Biochemist: What is the target, and where does the binder sit?

Structural biologist: It is a DUF2817 domain-containing protein from Oxalobacteraceae. The site combines a hydrophobic helix near the N-terminus with loops bearing aromatic residues, prolines and arginines. All structures and binding effects here, however plausible, are computed rather than measured.

Biochemist: The target sequence is: MRPLNFLALLTFSITCTSSVFSAAALAAPAHAAAHGHAPAHKNNAPAASNTANARTPCARLTARLQSVTPAMCQNSQLVQSGARSRQGFPILTRQQASTSKKDSVRVLLIGGIHGDELSASSAVFQWMQWLPPADSSPLHWNIVPVLNPDGMLAAKPRRVNANGVDLNRNFPTPRWNVEAQRYWVSKTGRDPRRFPGSSPLSEPESRWLSEEIKRFKPQLIISVHAPFGVLDFDGPVDPPVRFGALRLAPIGVYPGSLGAYSGNQVPVLTIELPSAGRLPDQAEMRRIWQDMLKWIEQNIPSSNQVAMASARPNAH

The starting minibinder, of 63 residues, is: MDTSYLSKESREFFEGMEQFYEENPKDRKKIIKAYMRIIRKGIRLDKEKKQALFDFLESVGVP

This is the structural model for those sequences.
Amino acid sequence: MRPLNFLALLTFSITCTSSVFSAAALAAPAHAAAHGHAPAHKNNAPAASNTANARTPCARLTARLQSVTPAMCQNSQLVQSGARSRQGFPILTRQQASTSKKDSVRVLLIGGIHGDELSASSAVFQWMQWLPPADSSPLHWNIVPVLNPDGMLAAKPRRVNANGVDLNRNFPTPRWNVEAQRYWVSKTGRDPRRFPGSSPLSEPESRWLSEEIKRFKPQLIISVHAPFGVLDFDGPVDPPVRFGALRLAPIGVYPGSLGAYSGNQVPVLTIELPSAGRLPDQAEMRRIWQDMLKWIEQNIPSSNQVAMASARPNAH
Amino acid sequence: MDTSYLSKESREFFEGMEQFYEENPKDRKKIIKAYMRIIRKGIRLDKEKKQALFDFLESVGVP
């Protein structure tokens, strides 16, 4: 017998008809990774060598990301972070410090935590083309367009990394050793697409991001995903209501998620794009971006505003 | 699959979604689209049911 609430929702949405069955899960095996590259020695023209360092990674990423040209990637000022994925692919990052006289706001923007959400990475590449000028914006950007290159570059793109771990369940939330495994077993039925790993920060990708958060000390984390077409938010400031067509639809926190890991201290905004394989049109991409920039300006305090609030010695 | 951590109402909601999806193999793409529309439109579901719907959609291969 079907629940009455389910039938009422379905009748309102779409009429459909019958049949039944269920699914099973697989664990993914670990990979041996080869380290790759001895660094060359220094030279006096480092701008050409920085471009060359991103050339090979850019060629591989843009072959997968159809809306991202090699020029978009190579001219994006991405550098190798010094960290590598499980299979040895360089994790690429870009920083753009504010040179304005305004108090700075540090923003960490991340795409490609899940390798089969191609539009999430493509969106980050597009938005990097539209960064406000450093001399007129207080925003200090740290940008990671592809955290999970092994998943994205697999023959068939995969949610999980090369070790079969969902990176967004691998961050060290309270009681992770009990709660992440219990969630995986009990709520997901050991779904291999949602495996949290054997221990928190077991994966080089999640470990690097955790360390980068500690070094950079973002005042806002933006995590881009797909294809649910909503906003989600974890944090101590007023959430956004809407960016473009994306409305706020909070779905809660998960053991090991980035939102659960950081959200009590640093706002974590999740942008879920409406398609994993295709970007919204350019006008919608601009609306999402501009609405987000406006929301940041209105709602994320600057470093000086945070320091002034913390400096109050004693009040009743 | 152990769904004992859900309230009874939310577990029944999850099982109804799963059963309807499984019973209609020719319409699974349409059913996924309908379930995504429920999330996007902000149709009144409590948070636990939204989480259950999101978890279901991930389980059937939505990225």

Each trial is compared with the reference, the best design so far. First, E22K+F54K: gain, loss or no change?

Structural biologist: No change is predicted, so the start remains the reference. Binder position 22 has no lasting target contact either way. In helix 3, K54 lies against target F228 and I251 as the phenylalanine does, although its charge comes near target R159. Lysine's hydrocarbon stem may partly stand in for the ring.

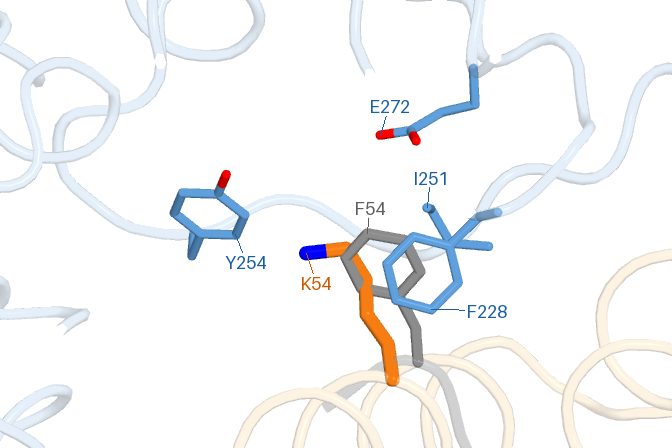
F54K beside target F228, I251, Y254 and E272, with the old side chain gray, the new one orange and target residues blue. Dashes in these pictures mark polar contacts in a single prediction; the description keeps to bonds found in a majority of the models.

Biochemist: True or false: F13M weakens binding.

Structural biologist: False; predicted binding barely shifts, and the replacement is not kept. In helix 1, F13 rests on target F6 and L9, while methionine keeps only F6. Binder I43 also leaves target F12, apparently at little cost.

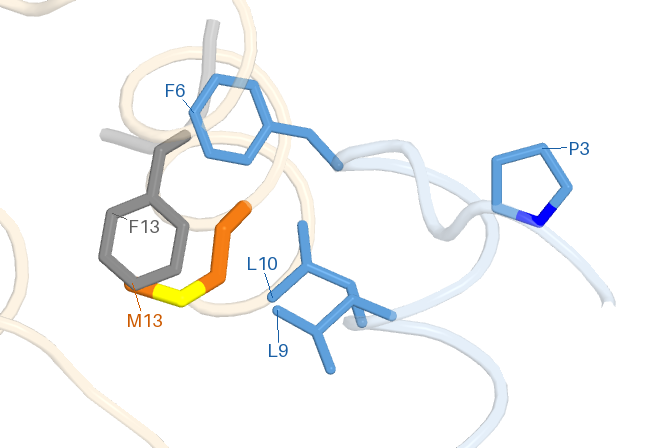
F13M with target P3, F6, L9 and L10.

Biochemist: Is the effect of K41R+K49L on affinity positive, negative or null?

Structural biologist: Positive in the prediction, and this becomes the reference. These positions, in helices 2 and 3, make no steady target contact before or after. The contacts therefore don't explain the gain, and neither replacement can be credited alone.

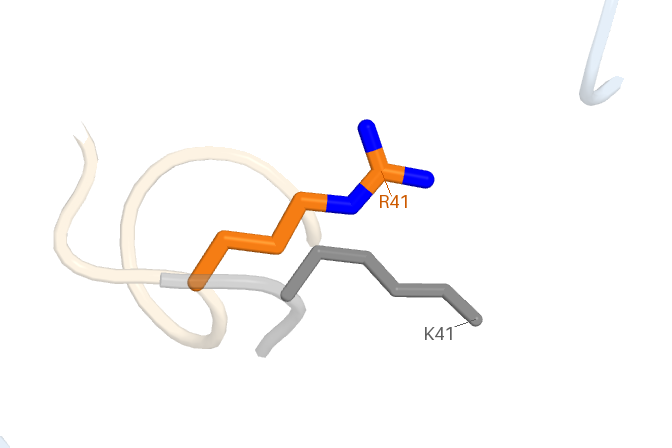
K41R, with no target residue near enough to draw.

Biochemist: What would you expect from M36R+P63F?

Structural biologist: Expect much weaker binding, so the reference stays. Binder M36 in helix 2 covers target P227 and F228, while the terminal P63 nestles against target D116, E117, P227 and A276. The variant cannot be placed reliably. A charge on a nonpolar patch or a bulky terminal ring could each be responsible.

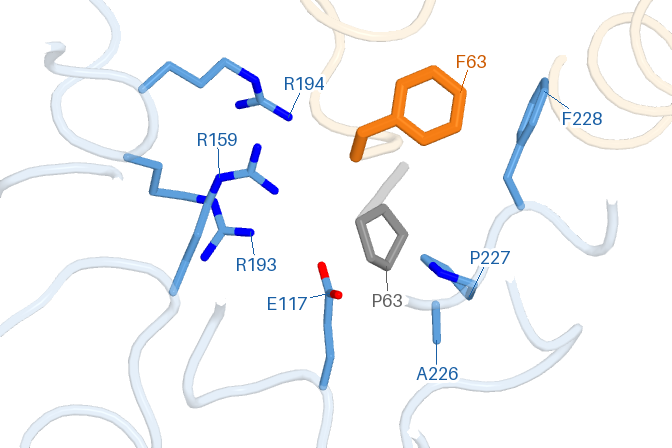
P63F with target E117, R159, R193, R194, A226, P227 and F228.

Biochemist: True or false: F13M, made on the current reference, would outperform it.

Structural biologist: False, the two are predicted to tie. Methionine only grazes target N5 and F6, giving up the ring's packing against target F6 and L9, and binder Y35 loses target L10. Those contacts seem dispensable, but F13 stays.

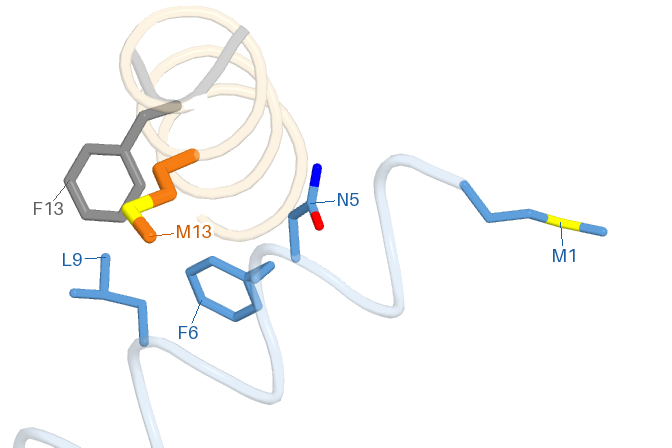
F13M with target M1, N5, F6 and L9.

Biochemist: True or false: the G16W variant binds less tightly than the reference.

Structural biologist: False; modelled binding is roughly equal, and glycine stays. G16 in helix 1 just brushes target F6, whereas tryptophan reaches target L7 and L10. But the binder shifts, its F13 leaving target L9 and its F20 leaving target F6 and L10. The gains and losses may cancel.

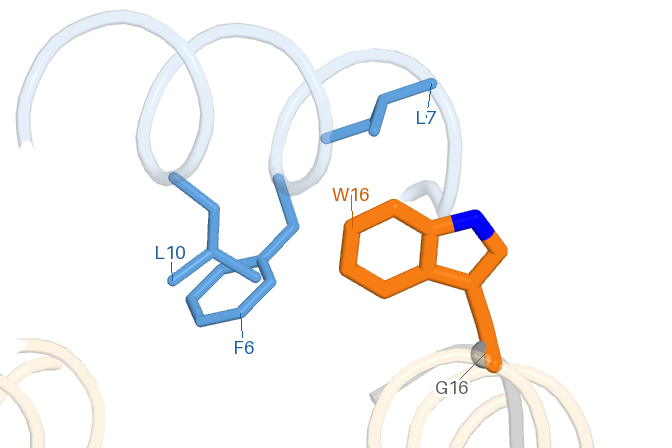
G16W with target F6, L7 and L10.

Biochemist: Gain, loss or no change from E58W?

Structural biologist: A predicted gain, giving a new reference. E58 in helix 3 forms salt bridges with target R159, R169 and R194. Tryptophan gives these up, keeps the packing against target R194 and F228 and the backbone hydrogen bond to target R193, and now packs against target R159 and Y254 too. Its broad ring probably suits the flat faces of arginines and aromatics, while salt bridges carry a cost in shedding water. Binder Q51 also trades its hydrogen bond to target Y183 for contact with Y254, and binder R40 loses target V230.

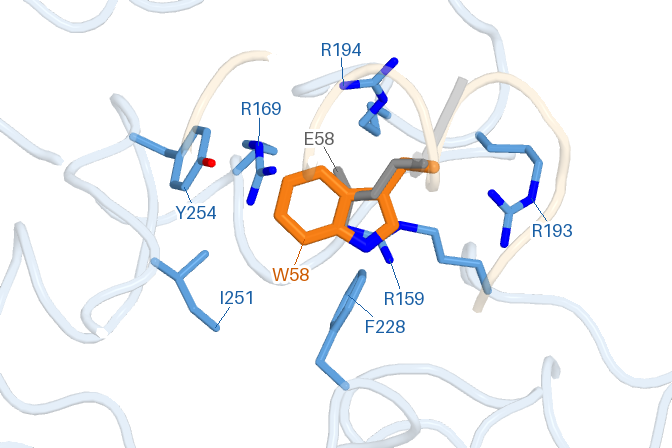
E58W with target R159, R169, R193, R194, F228, I251 and Y254.

Biochemist: True or false: K33L makes it a weaker binder.

Structural biologist: True, far weaker by prediction, so it is dropped. K33 in helix 2 scarcely reaches target A30, yet leucine leaves no dependable binding arrangement. So faint a contact doesn't explain the loss.

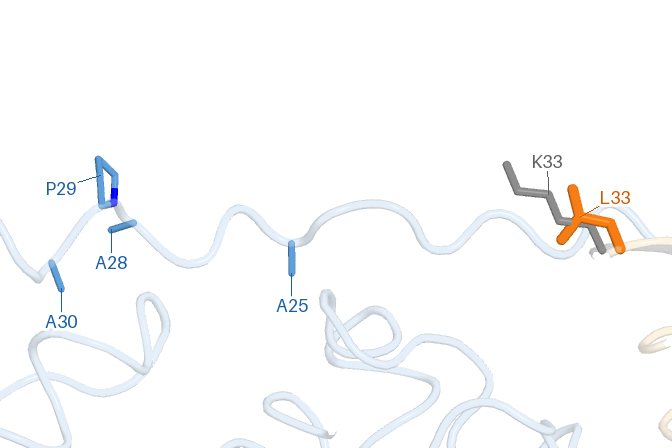
K33L with target A25, A28, P29 and A30.

Biochemist: Is the effect of I39M positive, negative or null?

Structural biologist: Strongly negative, as computed, so isoleucine stays. I39 in helix 2 leans on target F228, but methionine finds no stable partner. The binder moves, bringing its F20 onto target I14 and its R40 onto target F21. The compact, branched isoleucine may help seat the helix where a flexible chain cannot.

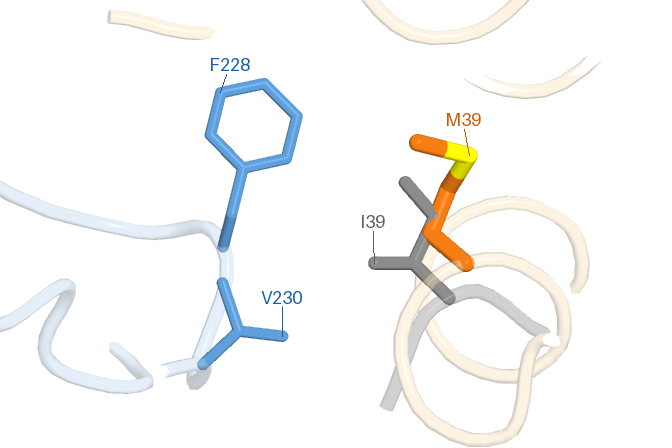
I39M with target F228 and V230.

Biochemist: What would you expect if S59D were applied?

Structural biologist: Expect far weaker binding, with the reference unchanged. S59 in helix 3 lightly touches target D191 and R194, and the variant has no trustworthy placement. Repulsion between the new carboxylate and target D191 is one possible cause.

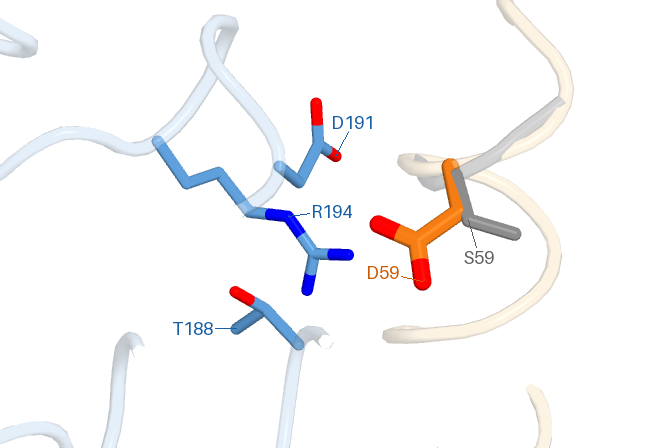
S59D laid onto the earlier design's pose, with target T188, D191 and R194.

Biochemist: True or false: E9L+P63F would outperform the reference.

Structural biologist: False, it is predicted to underperform badly and is set aside. Binder E9 in helix 1 contacts target P3, and binder P63 sits among target D116, E117, P227 and A276. The variant's position is uncertain. This second loss involving P63F casts suspicion on it, though neither trial isolates it.

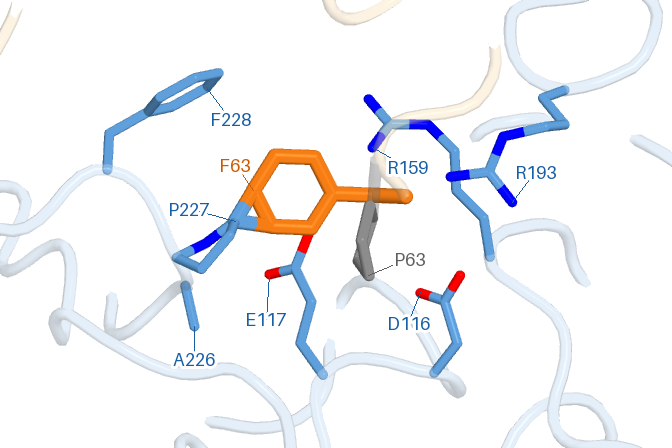
P63F with target D116, E117, R159, R193, A226, P227 and F228.

Biochemist: True or false: F13E+P63I binds less tightly than the reference.

Structural biologist: True, much less tightly in the model, and neither is kept. The reference has F13 against target N5, F6 and L9, and P63 in its usual niche; the variant has no convincing fit. Charge beside the hydrophobic helix, loss of proline's rigid ring, or both could be at fault.

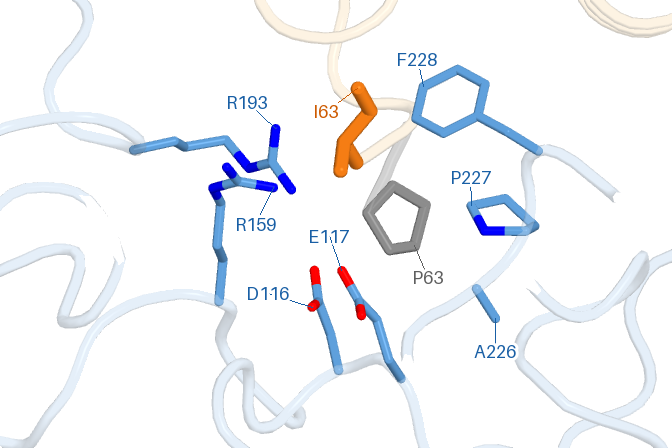
P63I laid onto the earlier design's pose, with target D116, E117, R159, R193, A226, P227 and F228.

Biochemist: Gain, loss or no change from F20I?

Structural biologist: A large predicted loss, so phenylalanine stays. F20 in helix 1 nests among target F6, L10 and F21. With isoleucine, no clear binding mode emerges. Both are hydrophobic, so the ring's reach and flat shape probably matter.

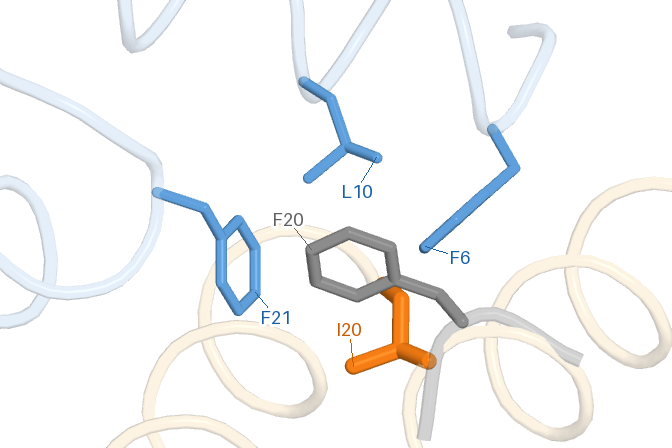
F20I laid onto the earlier design's pose, with target F6, L10 and F21.

Biochemist: True or false: K50R weakens binding.

Structural biologist: False, predicted binding strengthens, and this becomes the reference. K50 in helix 3 only skims target A249 and P250, whereas arginine hydrogen-bonds to the backbone of P250. The charge is unchanged, so the benefit probably comes from arginine's longer reach and additional donors.

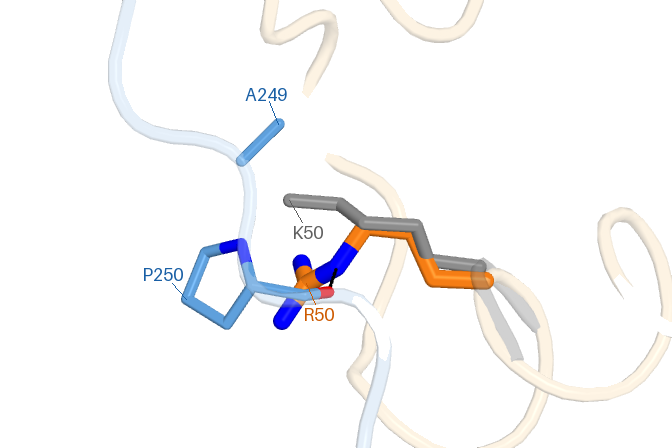
K50R with target A249 and P250.

Biochemist: Is the effect of M17F positive, negative or null?

Structural biologist: Negative in the prediction, so it is not carried forward. In the reference, M17 in helix 1 has no persistent target contact. Phenylalanine reaches target F6, but the binder shifts, its F20 gaining target I14 and its M36 losing target P227. New contact with the target's helix may come at the expense of the fit on its loops.

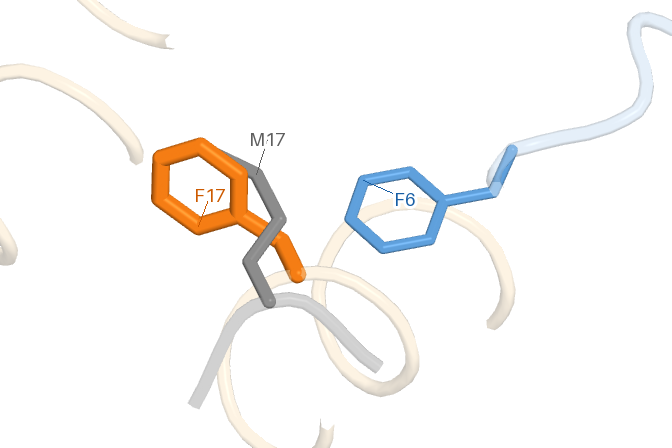
M17F with target F6.

Biochemist: What would you expect from F13W?

Structural biologist: Expect roughly unchanged binding, so the reference stands. Tryptophan meets target L9 just as phenylalanine does, though the binder's placement changes. The larger ring seems to add nothing.

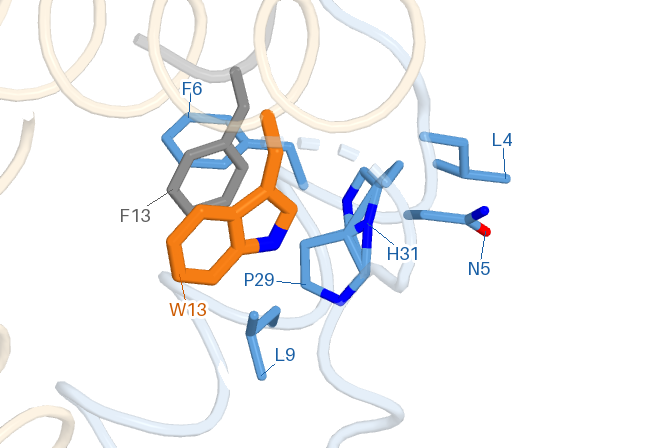
F13W with target L4, N5, F6, L9, P29 and H31.

Biochemist: Which design is best overall?

Structural biologist: The one carrying K41R+K49L+K50R+E58W. It is predicted to bind far better than the start, with a confidently modelled interface.

Its sequence is: MDTSYLSKESREFFEGMEQFYEENPKDRKKIIKAYMRIIRRGIRLDKELRQALFDFLWSVGVP

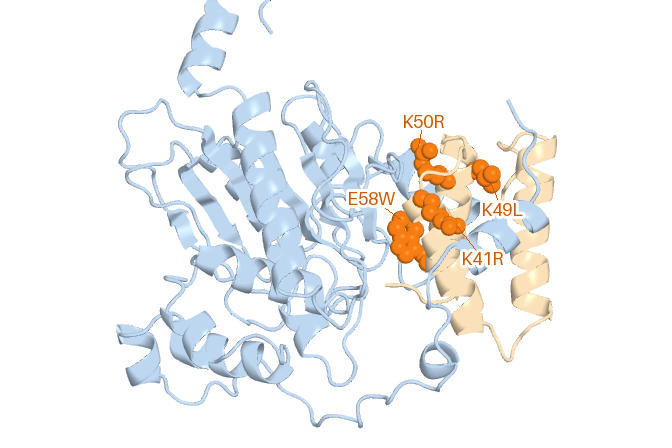
The final complex, with the target pale blue, the binder pale orange and side chains that differ from the start as orange spheres.

Biochemist: So what does this target want from a binder?

Structural biologist: The predictions favor a hydrophobic surround for target F228, supplied by binder M36, F54, L57, W58 and V62, although position 54 tolerates lysine in one paired trial. At 58 they prefer a broad aromatic ring to an acid, despite the nearby arginines. Binder R40 and R50 donate hydrogen bonds to the target's loop backbones, and binder D55 pairs with target R194 and Y183.

They also favor keeping the binder's aromatic F20 against target F6, its branched I39 and probably its terminal P63. Binder K33 and the R41 and L49 pair are preferred for reasons the contacts don't reveal, while position 13 accepts methionine or tryptophan without benefit. They argue against aspartate at 59, and against adding bulk to helix 1, which shifts the binder for no gain or an outright loss.